User: The target is the N-terminal region of a bifunctional DNA primase/polymerase from Hyphomicrobiales, and the binder is a 71-residue minibinder. What is the site like?

Target sequence: MVDPKHIFGDFAPLYRTAGFWPRPVRLGSKACPIKKWNLPDPEWKLGELDDWLEQFGHCGIGLVLGSPFSDGTKLAAVDIDRDDYVRVTQALLRNPVCGRIGAKGIAYLVRLRGDGKYRALKVKGEGGAKIGEILCDNRFLVLPHSIHPDTNKPYRWVGRPLLEVDYRELPTIEA

Starting binder: MSKPDFINLFFILIKPSNPEDRREFDELKDRAKDASPEEKDALFRALIDVLERSGMPDQAEAVREALEALD

Predicted structure:
Amino acid sequence: MVDPKHIFGDFAPLYRTAGFWPRPVRLGSKACPIKKWNLPDPEWKLGELDDWLEQFGHCGIGLVLGSPFSDGTKLAAVDIDRDDYVRVTQALLRNPVCGRIGAKGIAYLVRLRGDGKYRALKVKGEGGAKIGEILCDNRFLVLPHSIHPDTNKPYRWVGRPLLEVDYRELPTIEA
Amino acid sequence: MSKPDFINLFFILIKPSNPEDRREFDELKDRAKDASPEEKDALFRALIDVLERSGMPDQAEAVREALEALD
């Protein structure tokens, strides 16, 4: 059972234990209140998480992407902002086991091998329109069950929640 | 979505990891940009074959199925 008033407080320790880099998400926004939030979590900063749990336990939750997996890949997201490109992305990624939706589109969780730098997804048939992004190093993804600021409804998992997925089930993409 | 937009997403999202296969894949992509429709069909089959030889048979099948659905 999810406590909507304690999302960060309840989930952040679980994500940290799994090797992810959790951050609070300020209520009514997509923003993290932490200075330099986009830096990786060093192992010796466990005390900072305790401080964040006290101060921001009521907040939503997100992850800084680029956290490593044992196979040399990194946690990344293929974030599609347009509903009309969701089905093709699902097919190209071969029905990903884990996705997250907010207002529209979807972000699929993936393993990225190689350089995690930001990449915009643009389509030439619409004059170079941006339809989404590949997010990894130093980028941020808001996760369920945070409240989306535009809809005032929770972000939702599609498929299985990330904490319930063995990382080896995530599709791999190359940089 | 249009077939050209699908092809653009394919080229962005699906790439071999092996450097030799990646190089072959990129060369085939470059040839496909200006190829005739008949040449494009052969080049896409070659791209899919590189994916299969590179240890990506599930993604090769997904691309094949998606291209058939757009026809």

Expert: It is largely hydrophobic. The target's helical residues Tyr85, Val88 and Leu92 join strand residues Val78, Leu121, Val123 and Ile134, with charges supplied by residues such as Arg94, Glu126 and Glu174. The starting binder engages it mainly through helix 1 and the following loop. Every structure here, and every gain, loss or tie, is computed rather than measured.

User: Does p.Ile12Val in the binder give stronger predicted binding than the starting design?

Expert: No, it roughly matches it. Ile12, in helix 1, rests against the target's Leu121. Valine keeps that contact and also meets Ile134, with no evident benefit. The starting design remains the parent, the best design so far, on which the next variant is built.

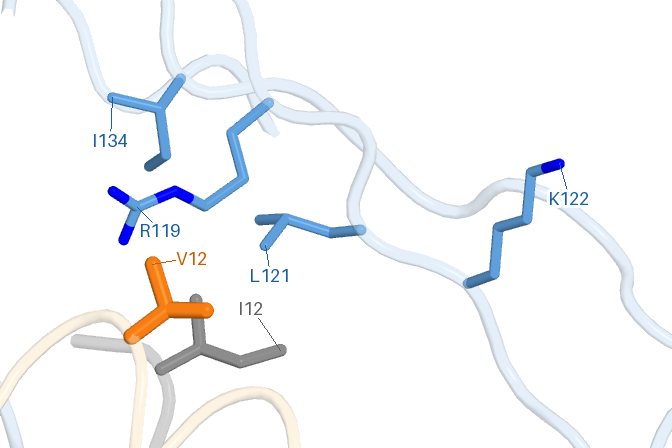
The p.Ile12Val mutation, with the old side chain gray, the new one orange, and target residues including Leu121 and Ile134 blue. Throughout, dashed lines are the polar contacts of just the one model drawn; some don't hold up in repeat predictions, and the text doesn't count them.

User: Choose one label for the predicted effect of p.Ile12Phe: beneficial, detrimental or neutral.

Expert: Beneficial, by a large margin. Phenylalanine keeps the target's Leu121 and adds Lys122, Val123 and Ile134. Binder Leu9 gains Leu92, while binder Asp5 trades packing on Val123 for Tyr85. Asp5 and Asn8 lose hydrogen bonds to the target backbone, but wider coverage of the strand residues seems to outweigh that. This variant becomes the parent.

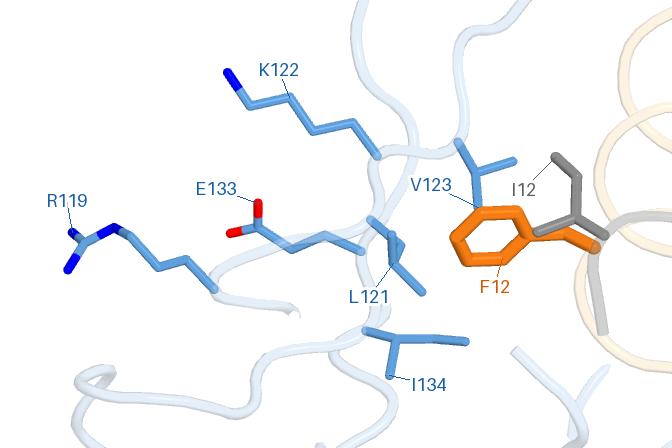
The p.Ile12Phe mutation beside target Leu121, Lys122, Val123 and Ile134.

User: Which direction does predicted binding move with p.Phe6Leu?

Expert: Sharply downward. Phe6, in helix 1, lies against the target's Val88 and Leu92, whereas leucine reaches only Val88. A broad aromatic ring probably covers this helical surface better than a smaller aliphatic group. The parent keeps Phe6.

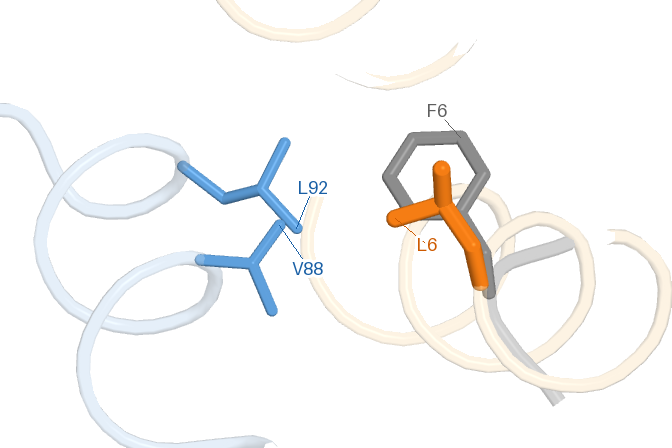
The p.Phe6Leu mutation with target Val88 and Leu92.

User: Is p.Ile14Phe expected to bind more strongly than the parent?

Expert: No, predicted binding weakens greatly, so Ile14 stays. It sits in the loop after helix 1, touching the target's Leu92. With phenylalanine the binder cannot be placed reliably, which leaves no new contacts to examine. The ring may be too bulky for this spot.

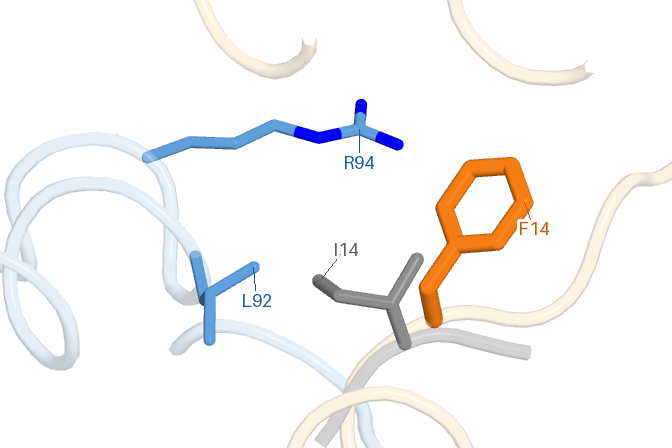
The p.Ile14Phe mutation near target Leu92 and Arg94.

User: How would you label p.Leu9Met together with p.Ala62Tyr?

Expert: Strongly detrimental in the prediction. In the parent, Leu9 of helix 1 meets the target's Leu92, and Ala62 of helix 4 meets Ala91. The variant has no dependable binding geometry. A more flexible methionine or a much larger tyrosine could disturb that packing, but their effects cannot be separated. Neither is kept.

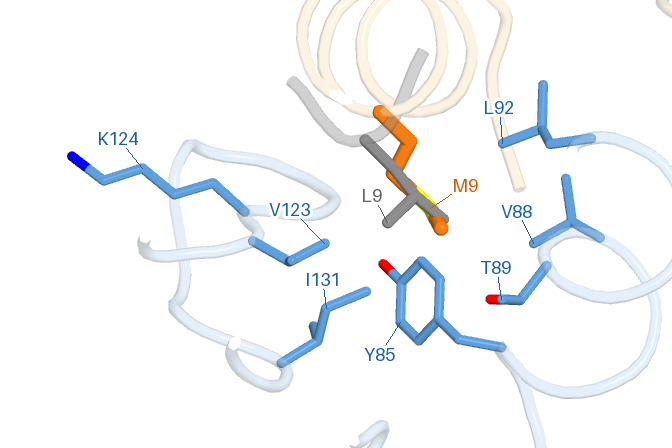
The p.Leu9Met mutation among target Val88, Leu92, Val123 and Ile131.

User: Which way does modelled binding go with p.Phe12Leu?

Expert: Upward. Leucine gives up the target's Lys122 but holds Leu121, Val123 and Ile134, and neighbouring binder Leu13 now reaches Ile134 too. Leucine and phenylalanine both branch farther from the backbone than isoleucine or valine, which may suit the helix and help them reach Val123. The smaller leucine may also leave room for Leu13. This is the new parent.

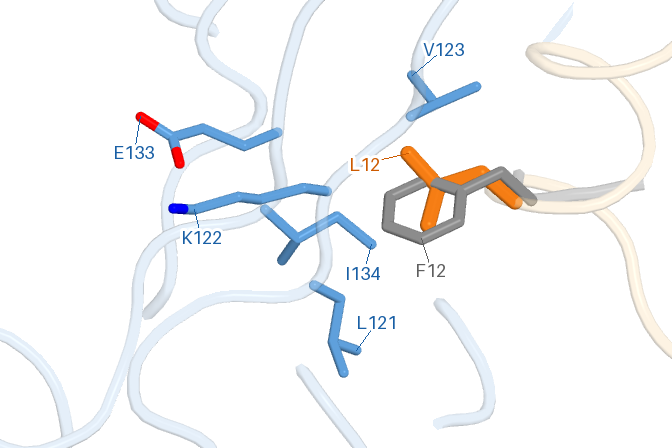
The p.Phe12Leu mutation with target Leu121, Val123 and Ile134.

User: With Leu12 in place, does p.Phe6Leu strengthen predicted binding?

Expert: No, it weakens. Position 6 again keeps the target's Val88 and loses Leu92. The backbone of binder Ser2 gains a hydrogen bond to Tyr85, and binder Ala62 picks up Leu92, but these apparently do not make up for the ring. The parent is unchanged.

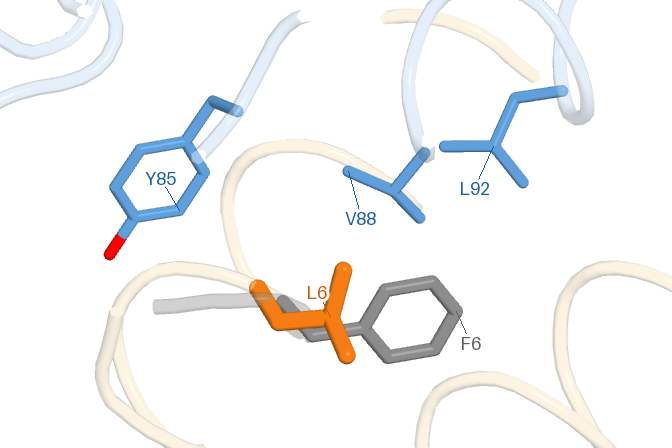
The p.Phe6Leu mutation beside target Tyr85, Val88 and Leu92.

User: Is p.Pro4Ile with p.Asn8Asp beneficial, detrimental or neutral?

Expert: It is predicted to be highly detrimental, and both mutations are dropped. In helix 1, Pro4 touches the target's Glu126, while Asn8 contacts Val123 and hydrogen-bonds to the Lys124 backbone. No trustworthy complex emerges for the variant. Aspartate lacks asparagine's side-chain hydrogen-bond donor and brings negative charge toward Glu126, though replacing the proline could also be responsible.

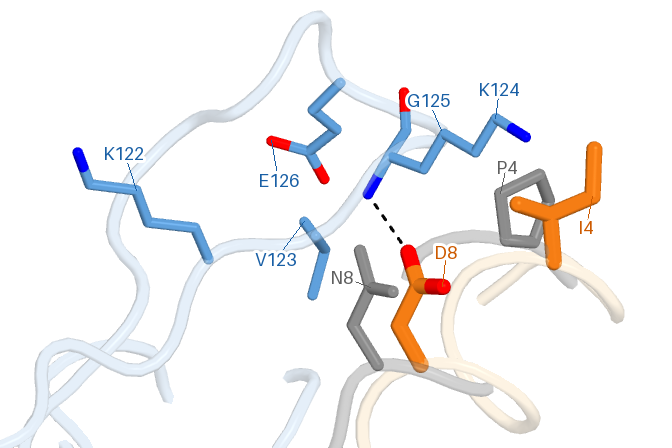
The p.Pro4Ile and p.Asn8Asp mutations near target Val123, Lys124 and Glu126.

User: Where does p.Ser17Pro take computed binding?

Expert: Far downward. Ser17, in the loop after helix 1, leans on the target's Glu174, and with proline the binder's placement becomes uncertain. Proline restricts the backbone and removes its amide hydrogen, so it may distort the loop. Serine is retained.

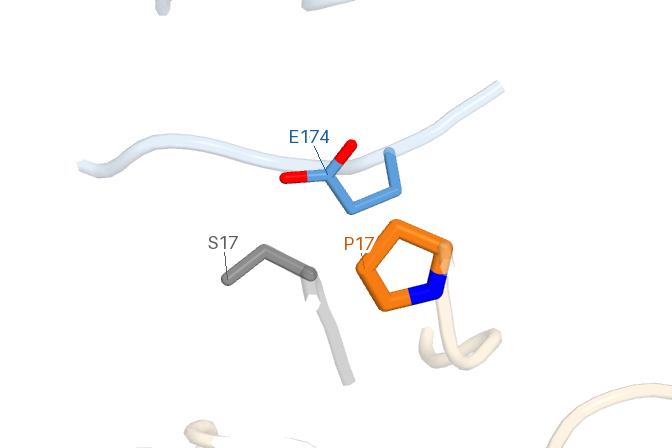
The p.Ser17Pro mutation next to target Glu174.

User: Does p.Phe10Trp improve on the parent's predicted binding?

Expert: No, it is much weaker, so Phe10 remains. This helix 1 residue only grazes the target's Leu92, and the tryptophan variant has no convincing docked arrangement. So faint a contact does not explain the loss. Perhaps the larger ring crowds the interface or the binder's own core.

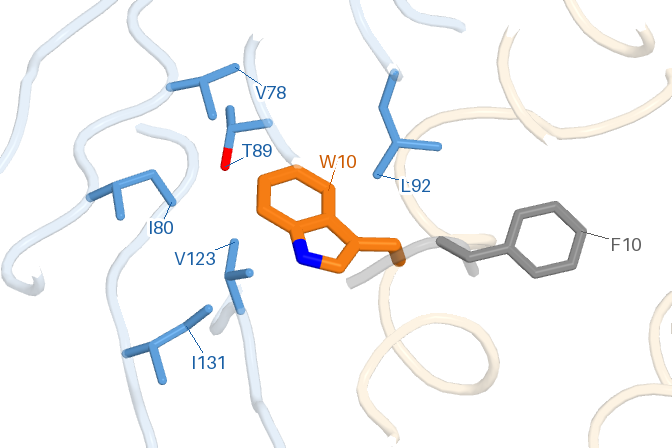
The p.Phe10Trp mutation with target Val78, Ile80, Thr89 and Leu92.

User: Which label fits p.Asn8Trp?

Expert: Detrimental, with a large predicted loss. Binder Asn8 touches the target's Val123 and bonds to the Lys124 backbone, while the variant's contacts cannot be assigned with confidence. A bulky indole probably cannot reproduce the short amide's geometry. The parent keeps Asn8.

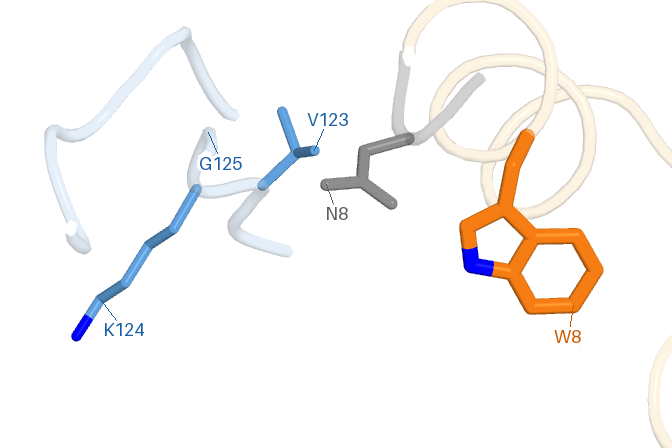
The p.Asn8Trp variant laid onto the earlier design's pose, with target Val123, Lys124 and Gly125.

User: Which direction does predicted binding move with p.Phe6Tyr plus p.Ala69Ile?

Expert: Upward. Tyr6 keeps the target's Val88 and exchanges Leu92 for Tyr85. In helix 4, Ala69 has no consistent partner, whereas isoleucine reaches the target's Arg87. Binder Phe10 now settles against Val88 and Leu92, Met1 loses Val88, and Asp5 gives up its packing and hydrogen bond with Tyr85 while gaining Glu126.

The pair may help by spreading contact along the target helix, but neither mutation can be credited alone. Both enter the parent.

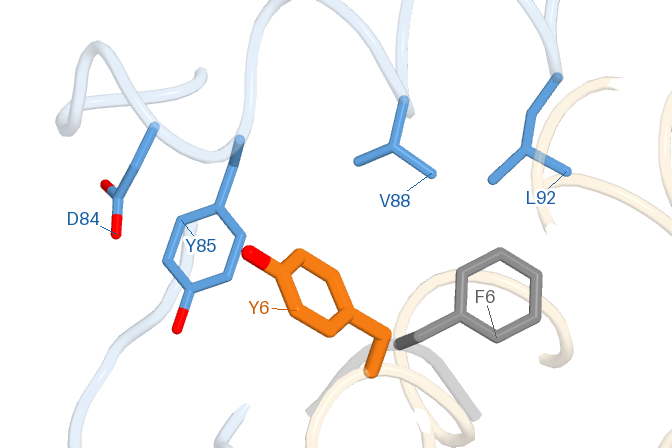
The p.Phe6Tyr mutation among target Asp84, Tyr85, Val88 and Leu92.

User: Does p.Ile14Lys bring about stronger modelled binding?

Expert: No, it falls steeply. Ile14's contact with the target's Leu92 disappears, and lysine merely brushes Arg94, Thr172 and Glu174. The binder shifts and its Arg22 gains a salt bridge to Glu174, but its Phe10, Leu12 and Leu13 lose Val88, Val123 and Val78, respectively. The charge pair seems a poor exchange for that hydrophobic packing, and Ile14 stays.

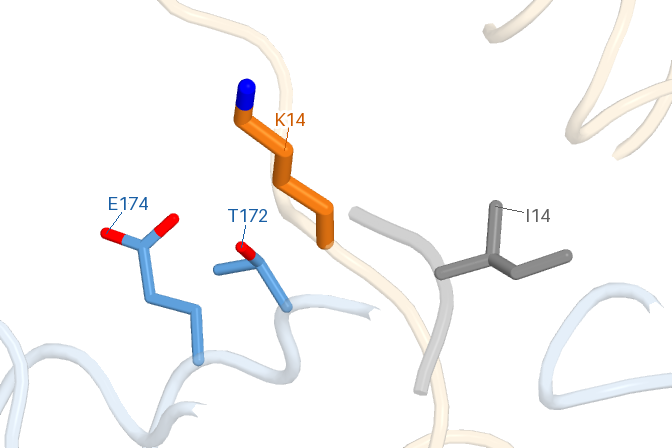
The p.Ile14Lys mutation, with the old binder laid onto the new pose, near target Thr172 and Glu174.

User: Choose a label for p.Tyr6Arg combined with p.Ile69Ala.

Expert: Severely detrimental, as computed. In the parent, Tyr6 covers the target's Tyr85 and Val88, and Ile69 meets Arg87. The variant has no well-defined binding mode. Earlier parents manage with Ala69, which casts suspicion on a charged arginine replacing the ring, although that mutation is not tested alone. Neither is carried forward.

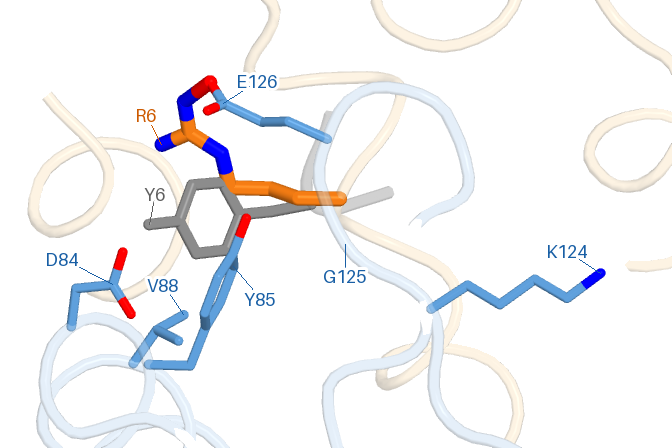
The p.Tyr6Arg mutation with target Asp84, Tyr85, Val88 and Glu126.

User: Which way does p.Ala62Asp move expected binding?

Expert: Downward, by a lot. Ala62, in helix 4, sits against the target's Leu92 and Arg94. Aspartate forms a salt bridge with Arg94 but loses Leu92, and binder Lys40 loses its salt bridge to Glu126. Stripping water from a carboxylate beside a hydrophobic patch may cost more than the new pairing returns. Alanine is retained.

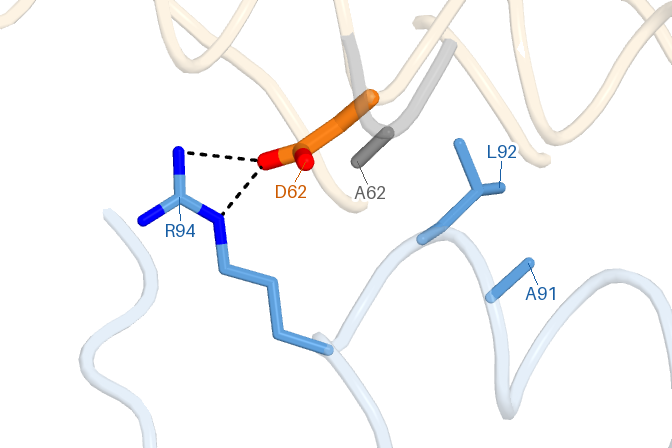
The p.Ala62Asp mutation beside target Ala91, Leu92 and Arg94.

User: Is p.Ile14Val predicted to bind more strongly than the parent?

Expert: No, the two are about level. Valine preserves isoleucine's contact with the target's Leu92, suggesting that a compact, branched hydrophobic side chain is enough in this loop. The parent stays as it is.

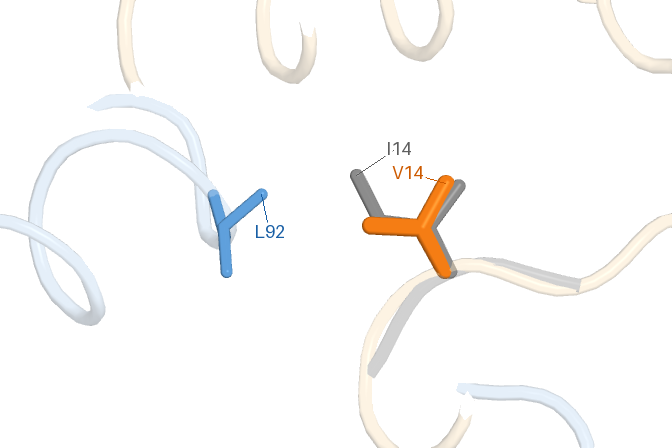
The p.Ile14Val mutation next to target Leu92.

User: Which design is best overall?

Expert: The one carrying p.Phe6Tyr, p.Ile12Leu and p.Ala69Ile relative to the start. Its predicted binding is far better than the starting design's, and its interface is modelled with confidence.

Final binder: MSKPDYINLFFLLIKPSNPEDRREFDELKDRAKDASPEEKDALFRALIDVLERSGMPDQAEAVREALEILD

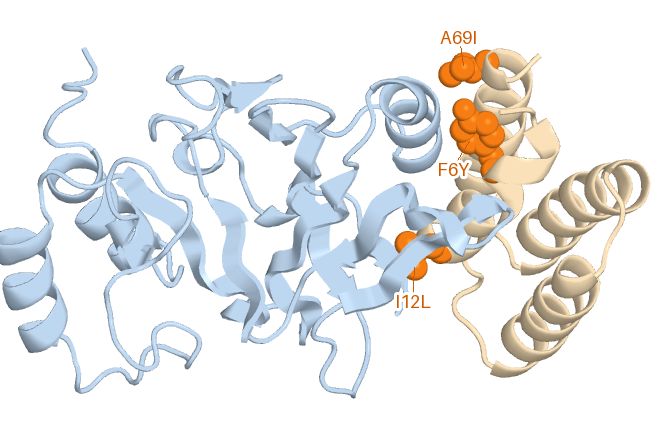
The whole final complex, with the target pale blue, the binder pale orange and side chains that differ from the start as orange spheres.

User: What does this target want from a binder?

Expert: The predictions favor a closely fitted hydrophobic face on helix 1 and the following loop. Binder Leu9, Phe10, Leu13 and Ile14 gather around the target's Leu92, while position 12 covers Leu121, Val123 and Ile134. Leucine does best at 12, followed by phenylalanine, with isoleucine and valine well behind. Position 14 accepts isoleucine or valine. Position 6 favors an aromatic ring against the target's Val88, and tyrosine there does well when paired with isoleucine at 69.

Around that core, the favored design keeps Ala62 against the target's Leu92, Ser17 beside Glu174, and Asn8 bonded to the target backbone. Binder Lys40 and Asp58 form salt bridges with Glu126 and Arg94, though no variant tests them directly.

The predictions argue against extra bulk in the form of tryptophan at 8 or 10 or phenylalanine at 14, and against leucine at 6 or proline at 17. They also disfavor lysine at 14 and aspartate at 62, where a new salt bridge comes at the expense of hydrophobic contact with the target's Leu92.